# Mutating a nanobody against a bacterial four helix bundle protein

The target is a bacterial four helix bundle protein: MTDAEDLRGRTKAFALRVIVMYSALSRRDPAQVLGRQVLRSATSVGANYREAQRGRSKAEFIAKIGDCLKELDETAYWLALLEEAAIVPAAKLVALRDECNQLLAIFTAISKKAKG

Starting nanobody, numbered sequentially along the chain: QVQLQESGGGLVQAGGSLRLSCAASGTIYRINVMGWYRQAPGKERELVASISSGGLTFYADSVKGRFTISRDNAKNTVYLQMNSLKPEDTAVYYCAVLEGDLDTFTDVYRYWGQGTQVTVSS

Predicted structure:
Amino acid sequence: MTDAEDLRGRTKAFALRVIVMYSALSRRDPAQVLGRQVLRSATSVGANYREAQRGRSKAEFIAKIGDCLKELDETAYWLALLEEAAIVPAAKLVALRDECNQLLAIFTAISKKAKG
Amino acid sequence: QVQLQESGGGLVQAGGSLRLSCAASGTIYRINVMGWYRQAPGKERELVASISSGGLTFYADSVKGRFTISRDNAKNTVYLQMNSLKPEDTAVYYCAVLEGDLDTFTDVYRYWGQGTQVTVSS
Repeated sequence: MTDAEDLRGRTKAFALRVIVMYSALSRRDPAQVLGRQVLRSATSVGANYREAQRGRSKAEFIAKIGDCLKELDETAYWLALLEEAAIVPAAKLVALRDECNQLLAIFTAISKKAKG
Repeated sequence: QVQLQESGGGLVQAGGSLRLSCAASGTIYRINVMGWYRQAPGKERELVASISSGGLTFYADSVKGRFTISRDNAKNTVYLQMNSLKPEDTAVYYCAVLEGDLDTFTDVYRYWGQGTQVTVSS
């Protein structure tokens, strides 16, 4: 399994974990509003990564990797809000927040390498 | 373990409607999320809509306002009502079920149907 295939699978798995977390949230605001935000951003990471791999230039690849980083930063922020607003207990979010941070580090390294 | 059977696909003119259904069977412990994905030729499979056991829904932006997901928990069946269909909706539609850990959201198990073709002619 190549590193690229590993990361495609890993970002998909991350998205599915966020979907399961979303399914357990209250249907009332603010849980609903914050949940939809984190769901959108988390699922976009893998989608943007797959677009980066289909890019036809170095500049296109770098731009799409930047989109992945943007969505991961946003995801980290929404997860922090869910915890800090006491919507989801911190113990339940530890693994998701850790994976989000690991993905941030990975995509940061990919971005730096691609820029030269 | 979990087996999924889709029905309701077919050929329809732009602006038309279709209703997909998917029944889950086999060894079922707990189904957290049921949903629909689609894959057009040359593209990646994408999430279209999902619904939790408690009725919480999600829709991709491209289908909001046109598609409606619902489920019958007693029958372990999920439905996708697709209205105002566009040629861009042409794809194989896959039913998916997620069983996942609610304590830390670490383990997620996903089951897929065989897919049903939806073709929207202009």

All structures and binding outcomes here are predicted by computation, and none is measured.

## S52->V + G54->N

Both mutations lie in CDR2 of the starting nanobody, which has no reliable placement on the target and hence no assignable contacts. Computed binding goes up, and this design becomes the template. V52 rests against target S23, while N54 lies against target R27 and hydrogen-bonds to it through its own backbone. The two side chains may help seat CDR2, although their contributions cannot be separated.

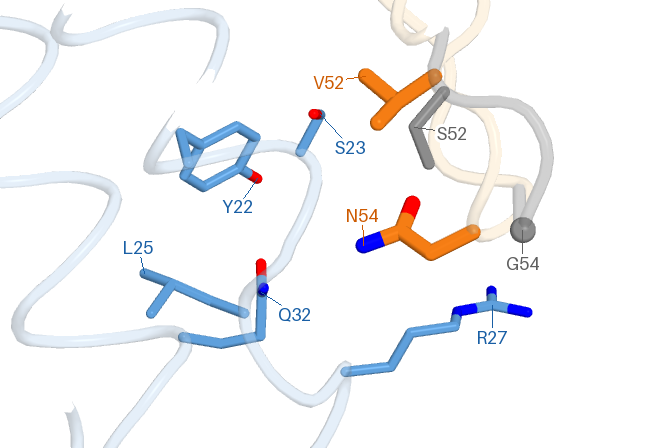
S52->V + G54->N near target S23 and R27, with old side chains in gray, new ones in orange and target residues in blue. In every panel, a dashed line is a polar contact in that particular model; some don't hold up in repeat predictions, and the text doesn't count them.

## N54->M + L56->A + D103->R

In CDR2, N54 contacts target R27 and L56 lies against target Y22 and R27. D103 in CDR3 grazes target A91 and K92. The design is expected to be a much weaker binder than the template. It has no dependable docking position, possibly because both CDR2 contacts with target R27 are disturbed, although the charge reversal may also contribute.

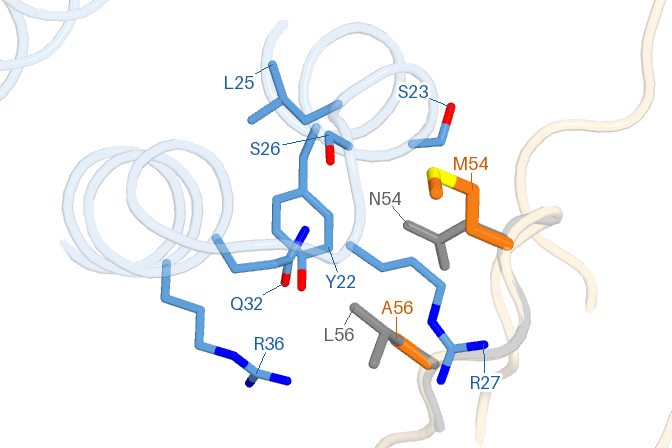
N54->M + L56->A overlaid on the template's pose, near target Y22 and R27.

## F105->L + T106->S

F105 in CDR3 nestles among target V20, M21, K92, L93 and L96, and its backbone hydrogen-bonds to target R17. Neighboring T106 only brushes target R17 and A95. Computed binding goes down sharply, and no clear binding mode remains. Leucine is hydrophobic but may fill this patch less well than a broad aromatic ring, and the serine may add to the loss.

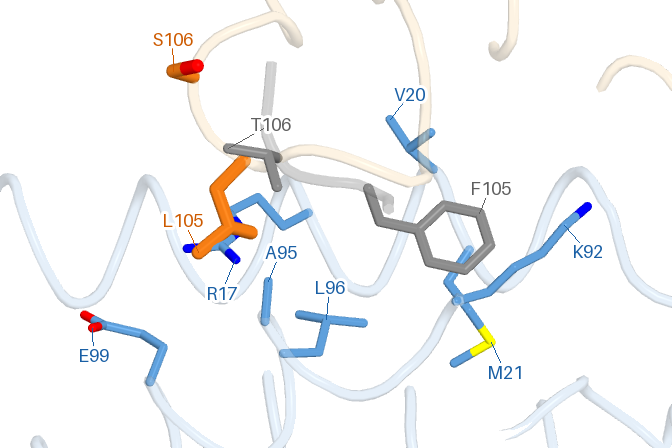
F105->L + T106->S overlaid on the template's pose, near target V20, M21 and L96.

## V52->T + D101->P + T104->S

V52 sits against target S23. In CDR3, D101 makes marginal contact with target V20, as does T104 with target A91, K92 and A95. This design comes out far behind in the prediction and cannot be placed reliably. Proline may restrict the CDR3 backbone unfavorably, or threonine's hydroxyl may suit position 52 less well than the methyl it replaces.

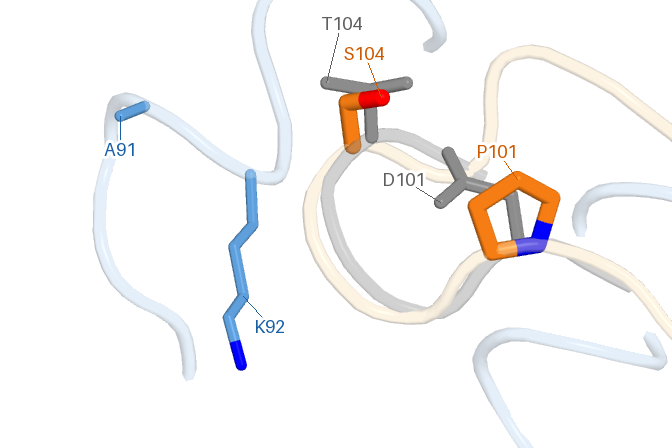
D101->P + T104->S, shown with target A91 and K92.

## G100->A + R110->L

Both positions belong to CDR3, where G100 skims target V20 and R110 holds a positive charge near the likewise positive target K12. The prediction is for a much weaker binder, with no settled position on the target. Removing a charge repulsion would ordinarily help, so suspicion falls on the loss of glycine's backbone freedom, though this pair does not isolate it.

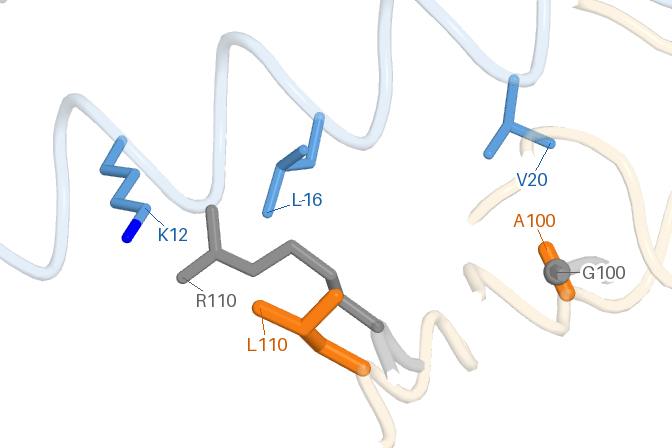
G100->A + R110->L near target K12, L16 and V20.

## L98->M + T104->S

L98 in CDR3 covers target L16, I19 and V20, a hydrophobic patch on one helix, while T104 lightly touches target A91, K92 and A95. Computed binding falls steeply, leaving no trustworthy contacts to inspect. Branched leucine may fit the patch better than flexible methionine. However, T104->S has now appeared in two unfavorable designs and could also be responsible.

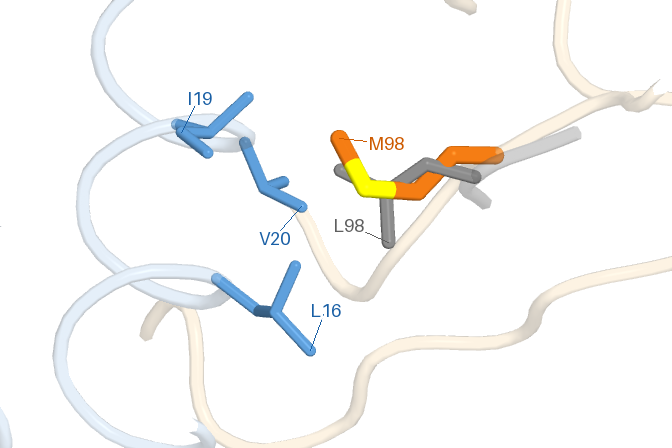
L98->M beside target L16, I19 and V20.

## N32->L + V33->A

In CDR1, N32 hydrogen-bonds to target S23, and V33 has slight contact with target I19 and S23. The prediction puts the design far behind the template, without a well-defined complex. A leucine side chain cannot make the hydrogen bond, which is a plausible cause, and the smaller alanine may also support the loop less well.

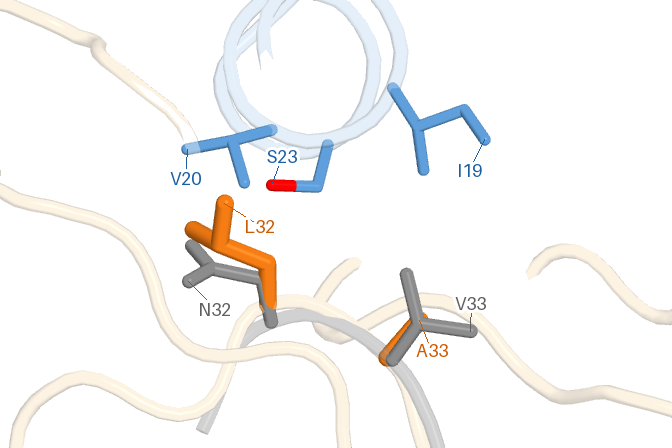
N32->L + V33->A overlaid on the template's pose, near target I19, V20 and S23.

## T104->Y + F105->Y

T104 lies at the edge of the interface by target A91, K92 and A95, and F105 occupies the patch around target V20, M21 and L96. Computed binding goes down by a wide margin, and the nanobody's placement becomes uncertain. A hydroxyl at position 105 may be costly to bury among nonpolar groups, or a ring at 104 may crowd the loop.

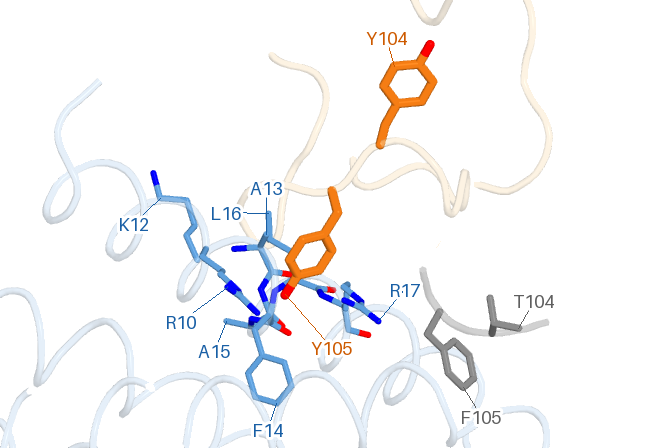
T104->Y + F105->Y overlaid on the template's pose, with target A13, L16 and R17.

## L56->N

L56 in CDR2 leans on target Y22 and R27. With asparagine in its place, the design comes out ahead in the prediction and becomes the template. N56 hydrogen-bonds to target Y22 and Q32, suggesting that an amide suits these polar neighbors better than a hydrocarbon does. Nearby, V52 gains contact with target Y22 as binder F58 loses it, and binder S53 gains a hydrogen bond to the backbone of target S23.

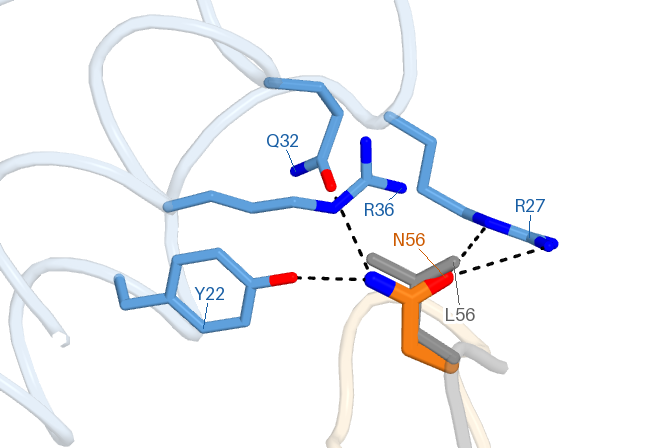
L56->N among target Y22, R27, Q32 and R36.

## T106->S

This mutation removes a methyl group from T106, which grazes target R17 and A95. The design is expected to be a weaker binder, so the template keeps threonine. S106 makes the same light contacts, but binder N32 loses its packing against target S23, and F105 its packing against target L93. The methyl may therefore act indirectly, by steadying CDR3.

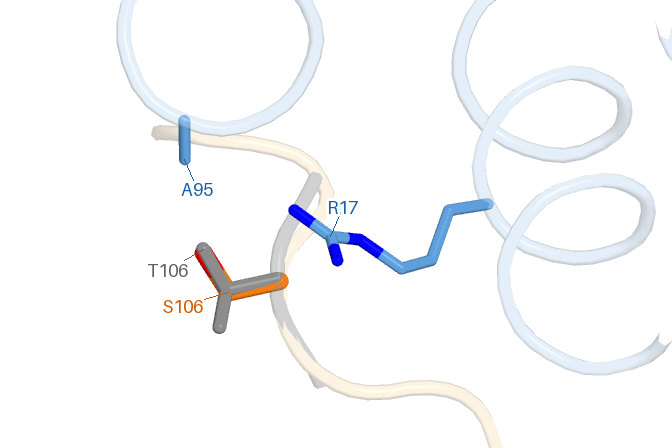
T106->S near target R17 and A95.

## V52->I + N54->Y + F105->M

V52 contacts target Y22 and S23, while N54 hydrogen-bonds to the backbone of target Y22 and retains its hold on R27. F105 sits among target V20, M21, K92 and L93, with its backbone bonded to R17. Computed binding drops heavily, and no convincing complex emerges. The larger CDR2 side chains may not fit, and methionine may be a poor substitute for the aromatic ring.

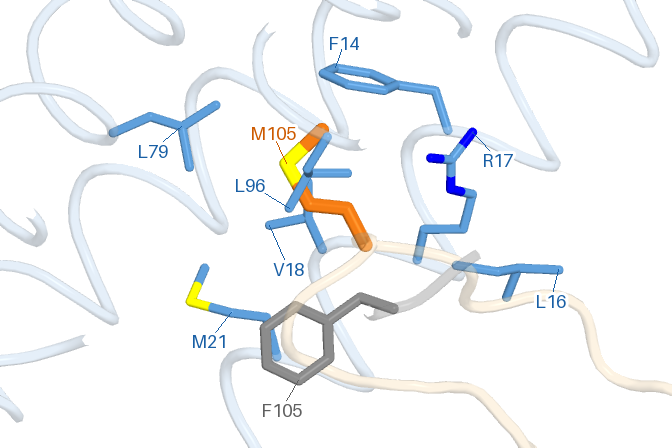
F105->M overlaid on the template's pose, near target R17, M21 and L96.

## S53->R + N54->G + T106->S

S53 and N54 hydrogen-bond to the target backbone at S23 and Y22, respectively, and N54 also engages target R27. T106 brushes target R17 and A95. In the prediction, this design falls far behind and lacks a reliable orientation. T106->S is already unfavorable alone. In addition, glycine removes the side chain at 54, and arginine may bring unwanted bulk and positive charge near target R27.

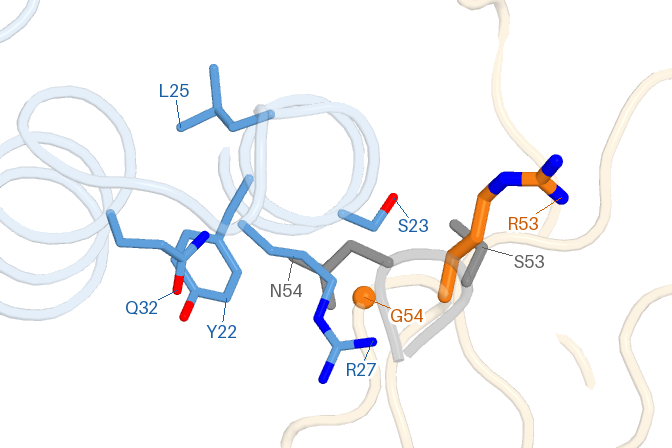
S53->R + N54->G near target Y22, S23 and R27.

## D103->P

D103 in CDR3 makes only glancing contact with target A91 and K92. The proline variant is expected to be a far weaker binder, and its position on the target is unresolved. Such light contacts do not explain the loss. Proline may force a backbone shape that displaces the neighboring CDR3 residues.

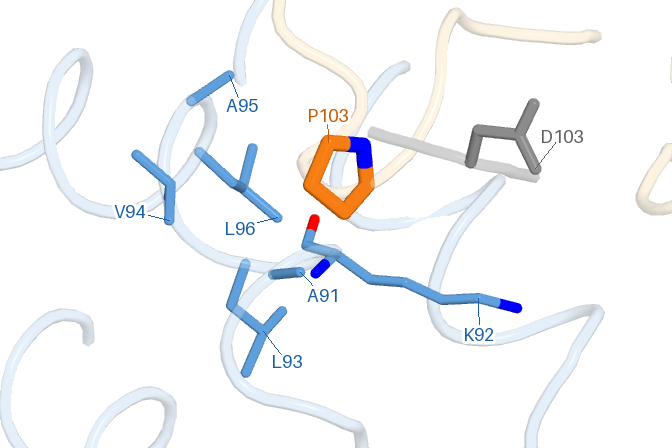
D103->P overlaid on the template's pose, near target A91 and K92.

## S53->V + L102->D + R110->L

S53 hydrogen-bonds to the backbone of target S23. In CDR3, the backbone of L102 bonds to target K92, and R110 lies near the like charge of target K12. Computed binding goes up, and all three mutations enter the template.

V53 now presses against target S23, D102 keeps the backbone bond, and L110 meets target L16. Binder F58 regains target Y22, and F105 exchanges target L93 for A24. N32 and V52 lose their packing against target S23 and Y22, respectively. Replacing a repulsion with a hydrophobic contact is a plausible benefit, but no mutation is isolated here, and R110->L also appears in the unfavorable pair with G100->A.

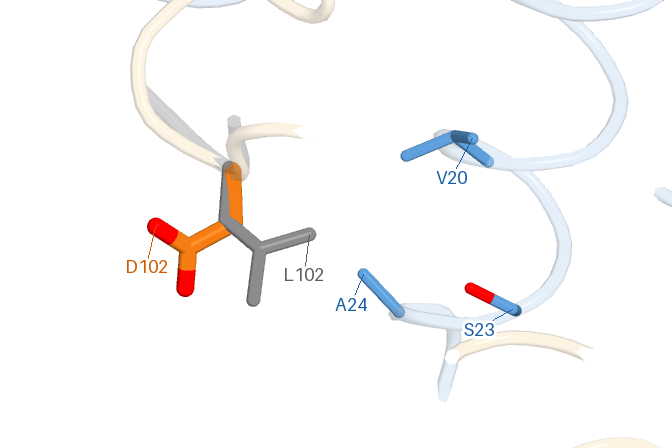
L102->D, shown with target V20, S23 and A24.

## G100->A + V108->I

G100 skims target V20, and V108, also in CDR3, rests on target L16, R17 and V20. The design comes out far behind in the prediction. Both new residues keep the old contacts, but elsewhere L98 loses target I19, F105 loses target A24, and D102 loses its bond to target K92. A new salt bridge from D103 to target K92 and a backbone bond from N54 to target S23 apparently do not compensate. The added bulk may shift CDR3 as a whole.

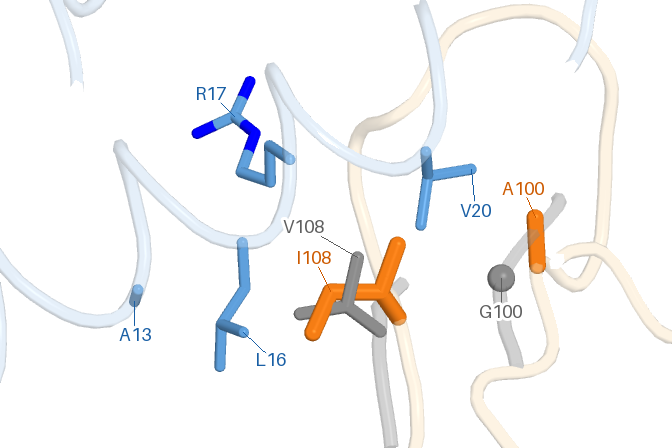
G100->A + V108->I near target L16, R17 and V20.

## G100->I

Here G100, with its faint contact to target V20, is mutated alone. Computed binding goes down greatly, and the nanobody has no credible placement. Together with both designs containing G100->A, this suggests that CDR3 needs the small size or backbone freedom of glycine here.

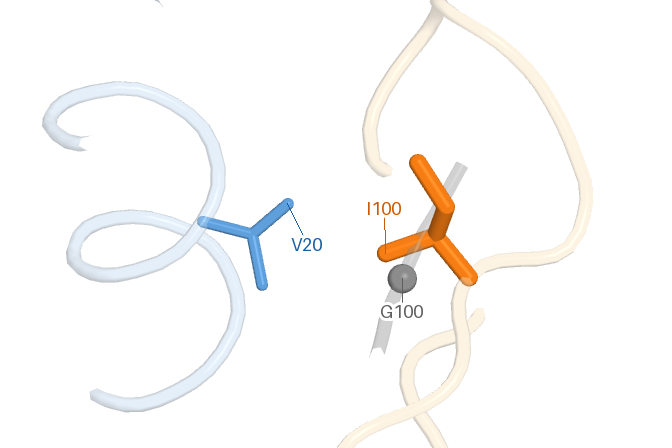
G100->I beside target V20.

## The resulting nanobody

The best design carries S52->V + S53->V + G54->N + L56->N + L102->D + R110->L. It is expected to be a much stronger binder than the starting nanobody, although its interface is predicted with only moderate confidence.

Its sequence is: QVQLQESGGGLVQAGGSLRLSCAASGTIYRINVMGWYRQAPGKERELVASIVVNGNTFYADSVKGRFTISRDNAKNTVYLQMNSLKPEDTAVYYCAVLEGDDDTFTDVYLYWGQGTQVTVSS

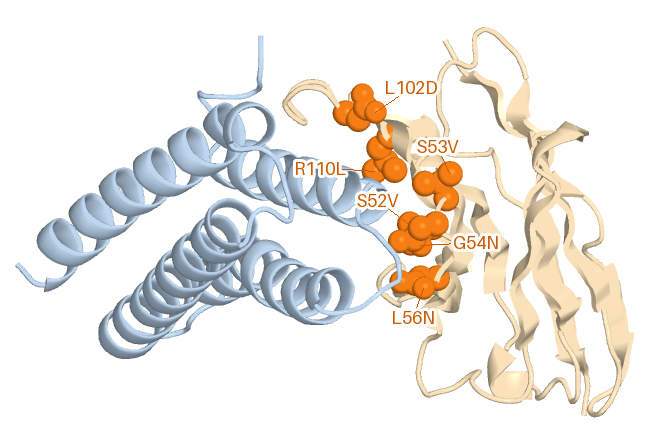
The whole final complex, with the target in pale blue, the binder in pale orange and side chains that differ from the start as orange spheres.

## What the target wants from a binder

The predictions favor hydrophobic CDR3 side chains against the target's helices. Binder L98, V108 and L110 together cover the patch formed by target L16, I19 and V20. F105 sits among target V20, M21, A24, K92 and L96, and every design replacing it falls far behind, though always with other mutations present. Backbone hydrogen bonds from D102 and F105 tie the loop to target K92 and R17.

Around target S23, the favored arrangement combines compact valines at binder positions 52 and 53 with a hydrogen bond from N32. The adjoining polar surface suits amides: binder N54 bonds to target R27 and the backbone of L25, and N56 to target Y22, R27 and Q32. Of the retained mutations, only L56->N shows a predicted gain in isolation. The ring of binder F58 adds contact with target Y22, R36 and L39.

The predictions also favor preserving CDR3 residues that hardly meet the target but probably shape the loop. They argue against adding a side chain at G100, placing proline at 103 or trimming T106 to serine.